Designing a nanobody against a bacterial hemerythrin family protein

The target is a bacterial protein of the hemerythrin family, or possibly one domain of it. The binder is a nanobody.

Target sequence: MSAIAWNDELELGLPLVDEQHRRLIDRYNELAAAYRRREPDDDLAQRLGILLECAVVHFNSEEALMASLGYAGLEEHREEHQDLLQRVRRFQAALAEGRQTITLPVLQYLQHWLLGHVRGADSDFARAARRLAAEALVAQPS

Starting binder sequence: EVQLVESGGGVVQPGGSLRLSCVASRITVGSYSMAWYRQTPGNQRDWLATILFSGATLYADSVKGRFTVSRDNAKNTVYLQMNSLRPEDTALYYCRDNYYDYWGQGTLVTVSS

Predicted structure:
């Protein structure tokens, strides 16, 4: 499983969001590297837990920014975030009960979700945020 | 700047106990997952225990049942209670902030008879 390399295509131009995306990618890369090194299942499970906590911090921050800007896609974005969180939490419960292990398909799912979400839904938000900021600059308070 | 300061290390006989403390400044320990690691000379740091943002705790199999991680948000401190210590627990112990990757300077634990 290859690491996600940070590149210009992932930069959305929102500094806080970009930094949080870098943190998420770093946590994913650490998990993927531990898997390649054949680290024990308990270490992989804790790294997944750290990735999930990083995602919660990011999702809350991103949703708060969307709300502050009145972004029309906020509710759909929240649904994407909650769908991922619920799926990963169910998987964590299965790991804790010994019913599942972290495998290559799990890592591929996480990688594809991260890249797809950043390039898709988050990119759509970044474009809208730039338009809203431009509109605010030309608006005249009375 | 963020600082993590470990303390509570020392010399103890096999079977003994120690409690390590990690006091954080300019970062809130209750806002991010925190972890304990240890390192012996010439080796990489080994993960021991993590306390997640949610309060859930995770342990490496080698210390499960002997070590307990906890936190006190009012004191901005993370703890590692170590019981039934063995000579192989001799190491430099670090706390880590898992979100921003800050590390403490470490506290030495020596288990010898």
């Amino acid at each position: 499983m290859s690491a996600i390399a940070w590149n210009d295509e992932l930069e959305l131009g929102l500094p806080l969001v970009d930094e949080q995306h870098r943190r998420l990618i770093d946590r994913y890369n650490e998990l993927a590297a531990a898997y390649r090194r054949r680290e024990p299942d308990d270490d992989l499970a804790q790294r997944l837990g750290i990735l999930l906590e990083c995602a919660v911090v990011h999702f809350n921050s991103e949703e708060a920014l969307m709300a502050s800007l009145g972004y029309a896609g906020l509710e759909e974005h929240r649904e994407e975030h909650q769908d991922l969180l619920q799926r990963v939490r169910r998987f964590q419960a299965a790991l804790a009960e010994g019913r599942q292990t972290i495998t290559l398909p799990v890592l591929q799912y996480l990688q594809h979700w991260l890249l797809g979400h950043v390039r898709g839904a988050d990119s759509d938000f970044a474009r809208a945020a730039r338009r809203l900021a431009a509109e605010a600059l030309v608006a005249q308070p009375s | 700047e963020v600082q993590l300061v470990e303390s509570g290390g020392g010399v103890v006989q096999p079977g003994g106990s120690l409690r390590l403390s990690c006091v954080a400044s300019r970062i809130t320990v209750g806002s991010y997952s925190m972890a304990w690691y240890r390192q012996t000379p010439g080796n990489q740091r080994d993960w021991l225990a993590t306390i997640l943002f949610s309060g859930a705790t995770l342990y490496a199999d080698s210390v499960k049942g002997r070590f307990t991680v906890s936190r006190d948000n009012a004191k901005n401190t993370v703890y590692l209670q170590m019981n039934s210590l063995r000579p192989e627990d001799t190491a430099l112990y670090y706390c880590r902030d898992n979100y921003y990757d800050y590390w403490g300077q470490g506290t030495l634990v020596t288990v010898s008879s």

The site is mostly helical. It includes the target's charged R23, R27, E30, D42 and E53, polar Q46, and small or hydrophobic A45, G49, I50, C54 and V57. Residues are numbered sequentially along each chain, not by an antibody scheme. Every structure and change in binding here is computed, not measured.

1. Q: Might the Y100T variant be expected to bind the target more poorly? A: Yes, far poorer binding is expected, so the starting design remains the running best. The binder's Y100, in CDR3, only grazes target R23, yet with threonine the model finds no reliable pose. So light a contact does not explain the loss.

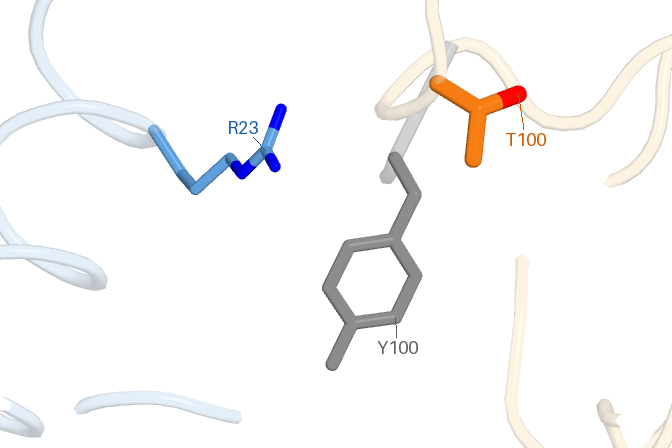
Y100T laid onto the earlier pose near target R23, with the old side chain gray, the new one orange and target residues blue. These views use one predicted model apiece and draw its polar contacts as dashes; the text follows the consensus of the predictions, so the two can differ.

2. Q: Is Y99T predicted to hurt binding? A: Yes, badly, and it is dropped. The binder's Y99, in CDR3, rests against target R23, C54 and V57 and makes a backbone hydrogen bond with R27. The variant has no dependable pose, probably because threonine is too short to cover that surface.

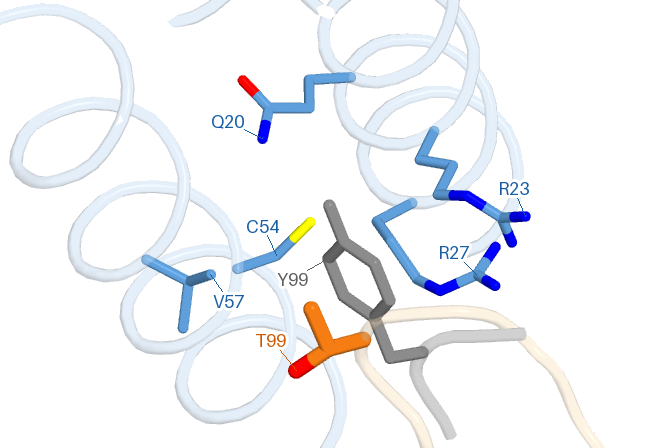
Y99T with target Q20, R23, R27, C54 and V57.

3. Q: Should the F53H variant bind worse than the running best? A: No, it should bind better, and F53H is carried forward. Like phenylalanine, histidine at this CDR2 position lies against target E53 and keeps a backbone hydrogen bond with it. A polar ring may suit an acidic neighbour better, though the contacts show no clear gain: binder L52 loses touch with target G49, and binder Y99 with V57.

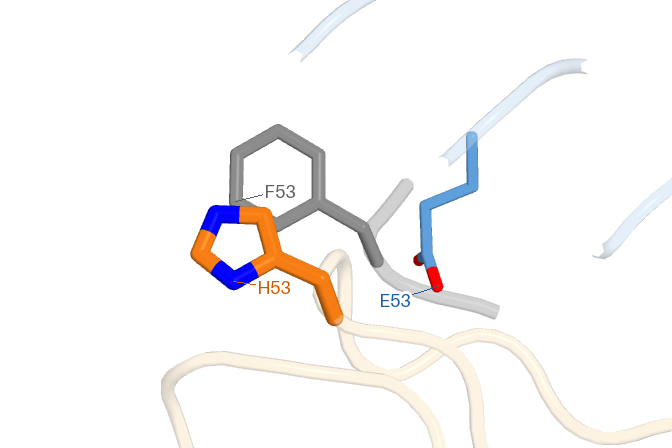
F53H beside target E53.

4. Q: How would Y100F + D101E change predicted engagement with the target? A: The pair weakens it greatly and is dropped. In the binder's CDR3, F100 touches target R23 more lightly than tyrosine does, while E101 keeps the salt bridge to R27 but lies near the like-charged E30. Binder R96 also loses its salt bridge to E30. The longer acid may upset this charge network, but neither mutation is tested alone.

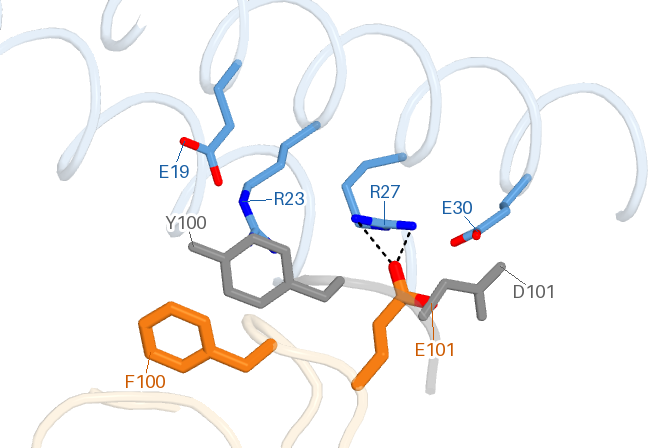
Y100F + D101E with target E19, R23, R27 and E30.

5. Q: Is S33D + L58M predicted to strengthen or weaken binding? A: It is predicted to weaken it sharply, and neither mutation is kept. Beforehand, the binder's S33 in CDR1 brushes target I50, and L58 in CDR2 leans on Q46. Afterwards, no convincing pose emerges. An aspartate near the target's hydrophobic I50 and acidic E53 is a plausible cause, though methionine could contribute.

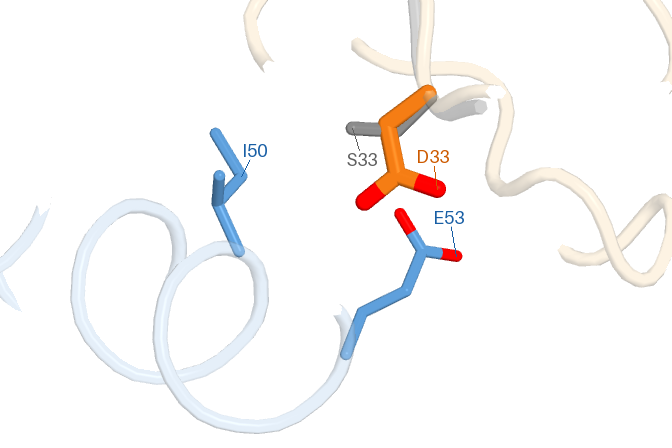
S33D laid onto the earlier pose near target I50 and E53.

6. Q: Might the L52F variant be expected to bind more poorly? A: No; it should bind better, and L52F joins F53H in the running best. Leucine at this CDR2 position contacts target E53, whereas phenylalanine settles on G49 and I50. Glycine leaves the helix surface open, so a flat ring can plausibly lie close there and cover the neighbouring isoleucine.

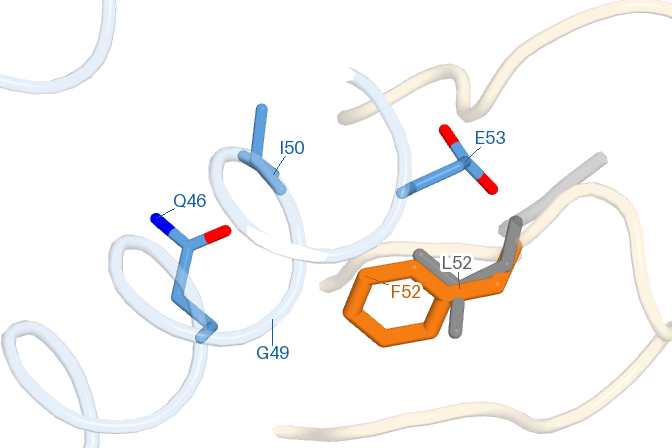
L52F with target Q46, G49, I50 and E53.

7. Q: Is Y59R predicted to hurt binding? A: No, predicted binding is essentially unchanged, and the running best stays. Tyrosine and arginine at this CDR2 position both merely skim target D42. The added positive charge forms no salt bridge.

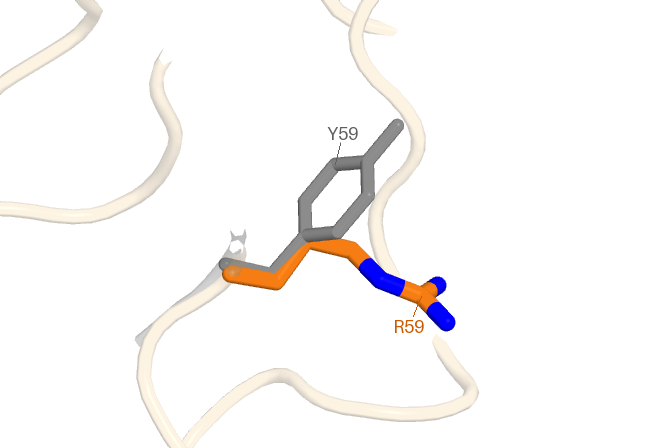
Y59R, with no target residue close enough to be drawn.

8. Q: Should the Y100R variant bind worse than the running best? A: Yes, it should bind far worse, and it is set aside. The binder's Y100 has only glancing contact with target E19 and R23, and the arginine variant cannot be placed with confidence. Repulsion from R23 is possible, but the earlier loss with neutral threonine suggests that hydrophobic bulk also matters.

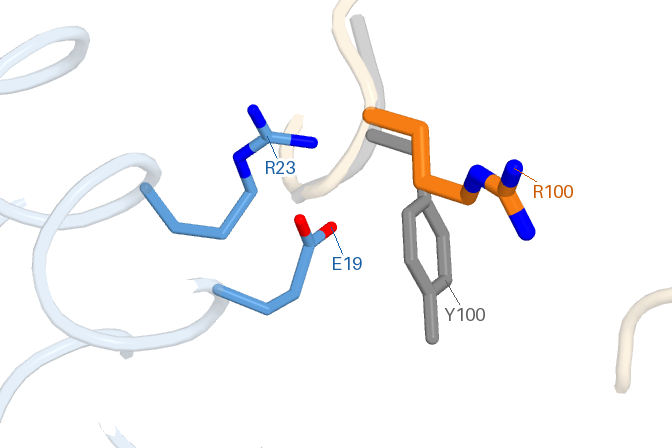
Y100R laid onto the earlier pose near target E19 and R23.

9. Q: How would Y59K change predicted engagement with the target? A: It leaves engagement about the same and is not adopted. Lysine, like tyrosine and arginine, hardly reaches target D42. This binder position seems too peripheral for a complementary charge to pay off.

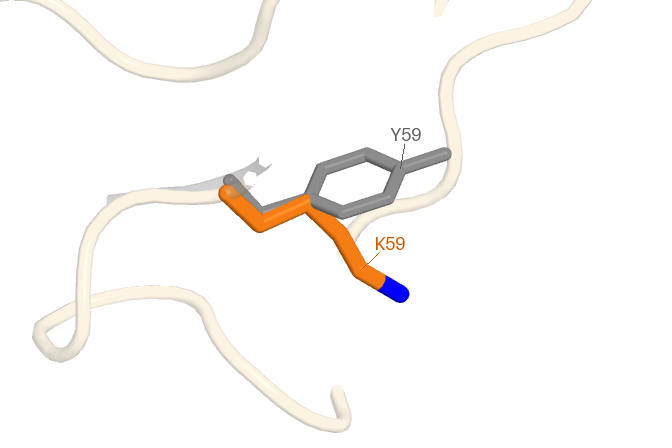
Y59K, with no target residue near enough to show.

10. Q: Is Y100L predicted to strengthen or weaken binding? A: Neither; predicted binding stays about the same, so tyrosine is retained. Leucine keeps a faint contact with target R23, though not with E19. Elsewhere, target D42 trades a backbone hydrogen bond with binder D61 for a salt bridge with binder K64. Position 100 apparently needs no ring, and a sizeable hydrophobic side chain may be enough.

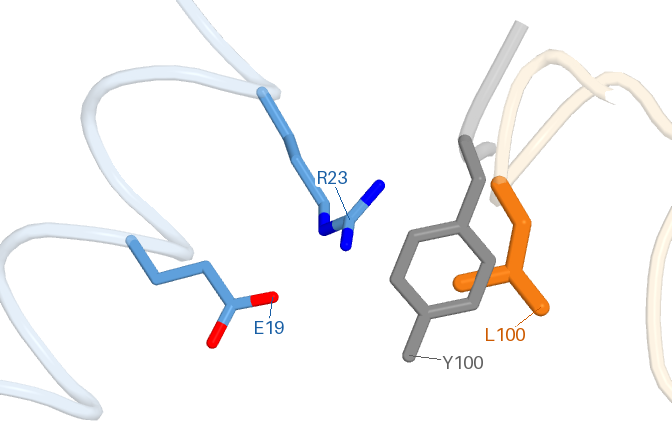
Y100L with target E19 and R23.

11. Q: Might the L58N + R96K variant be expected to bind more poorly? A: Yes, poorer binding is expected, and the pair is dropped. The binder's N58 still meets target Q46, as leucine does. In CDR3, however, R96 forms a salt bridge with target E30, while K96 holds no lasting contact. Lysine's shorter reach may be responsible, although the two mutations cannot be separated.

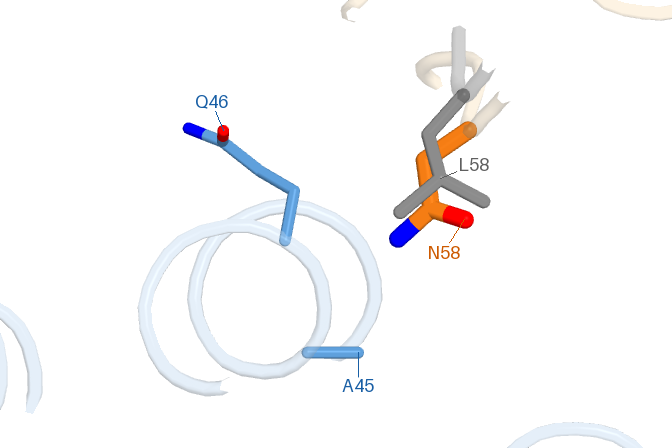
L58N with target A45 and Q46.

12. Q: Is F52S predicted to hurt binding? A: Yes, severely, so phenylalanine stays. The binder's F52 covers target G49 and I50, and with serine no trustworthy pose is found. Together with the gain from L52F, this suggests that the patch rewards a large hydrophobic side chain.

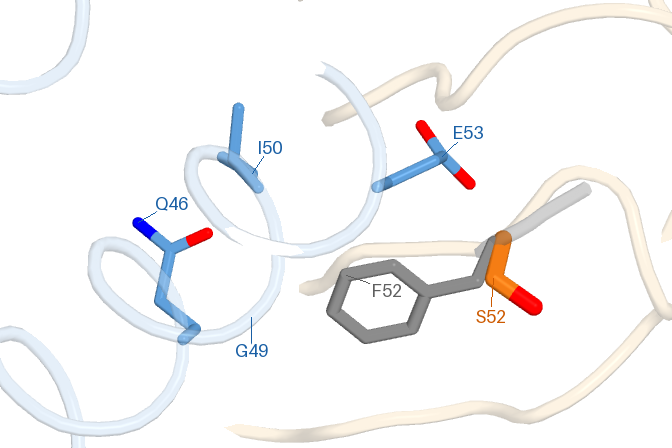
F52S laid onto the earlier pose near target Q46, G49, I50 and E53.

13. Q: Should the S33Y + R96H variant bind worse than the running best? A: Yes, it should bind much worse, and both mutations are discarded. In the running best, binder S33 hydrogen-bonds with target E53 through both backbone and side chain, and binder R96 pairs with E30. The variant has no reliable pose. Tyrosine may crowd the serine's space, and histidine is short and mostly uncharged, so either could be the cause.

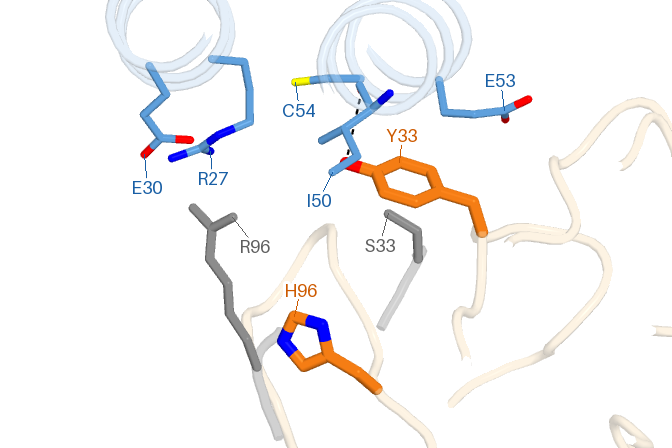
S33Y + R96H with target R27, E30, I50, E53 and C54.

14. Q: How would N98W change predicted engagement with the target? A: It weakens engagement considerably and is not kept. The binder's N98, in CDR3, contacts target I50 and makes a backbone hydrogen bond with R27. Tryptophan keeps both and also presses against R27, but binder Y99 shifts its backbone hydrogen bond from R27 to R23, and binder Y32 loses contact with target V57. The bulky ring may displace its neighbours.

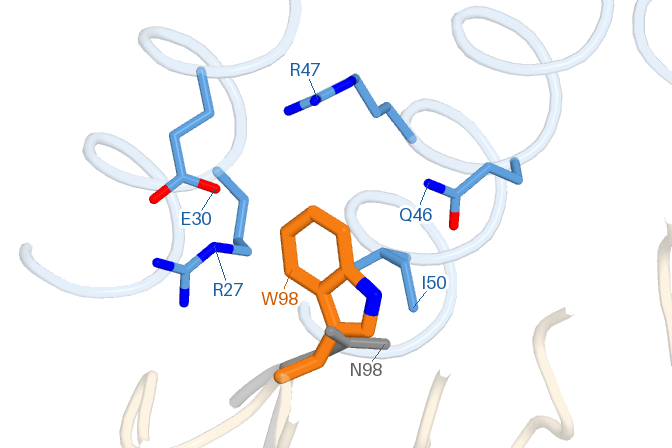
N98W with target R27, E30, Q46, R47 and I50.

15. Q: Is N98D predicted to strengthen or weaken binding? A: It is predicted to weaken it greatly, so asparagine stays. Aspartate is nearly the same size and might seem a good partner for target R27, yet no credible pose results. Burying a charge against target I50 may be too costly. With N98W, this points to a need for something both compact and neutral.

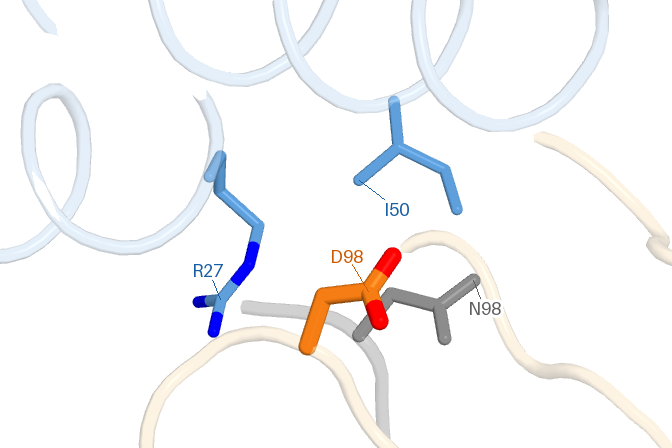
N98D laid onto the earlier pose near target R27 and I50.

16. Q: Might the S31P + L58Y variant be expected to bind more poorly? A: No; it should bind better, and both mutations are kept. In the binder's CDR1, S31 has no persistent contact, while P31 just reaches target E53. In CDR2, Y58 spans target A45 and Q46, where leucine meets only Q46. Binder T50 and F52 also close in on Q46, and K64 gains a salt bridge to target D42, although binder H53, D61 and Y99 each lose a backbone hydrogen bond. Broader packing or a stiffer CDR1 could explain the gain, but neither mutation is isolated.

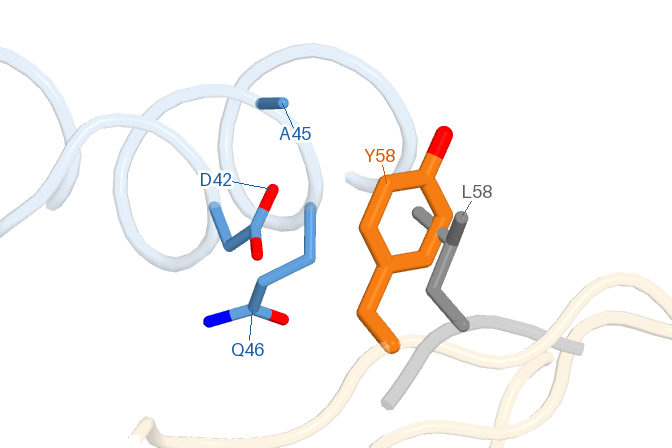
L58Y with target D42, A45 and Q46.

The best design overall carries S31P + L52F + F53H + L58Y. It is predicted to bind far better than the starting design, and its modelled interface is a confident one.

Final binder sequence: EVQLVESGGGVVQPGGSLRLSCVASRITVGPYSMAWYRQTPGNQRDWLATIFHSGATYYADSVKGRFTVSRDNAKNTVYLQMNSLRPEDTALYYCRDNYYDYWGQGTLVTVSS

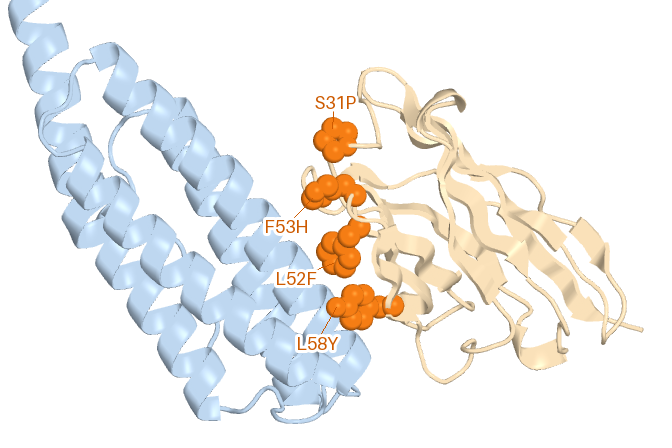
The final complex, with the target pale blue, the binder pale orange and side chains that differ from the start as orange spheres.

What does this target want from a binder? The predictions favor aromatic cover for its helices: binder F52 over target G49 and I50, and binder Y99 over R23, C54 and V57. Binder W47, T50 and Y58 gather around target Q46, with Y58 favored in combination with P31. Beside target E53, histidine is preferred to phenylalanine at binder position 53, and the small S33 supplies hydrogen bonds.

The predictions also favor keeping the binder's salt bridges, R96 to target E30 and D101 to target R27, though these positions are changed only alongside others. Binder position 98 does best with compact, neutral asparagine, and position 100 accepts tyrosine or leucine. Positive charge at position 59 brings no predicted gain. The changes to avoid are small polar residues at binder positions 52, 99 and 100, arginine at 100, and bulk or negative charge at 98 and possibly 33.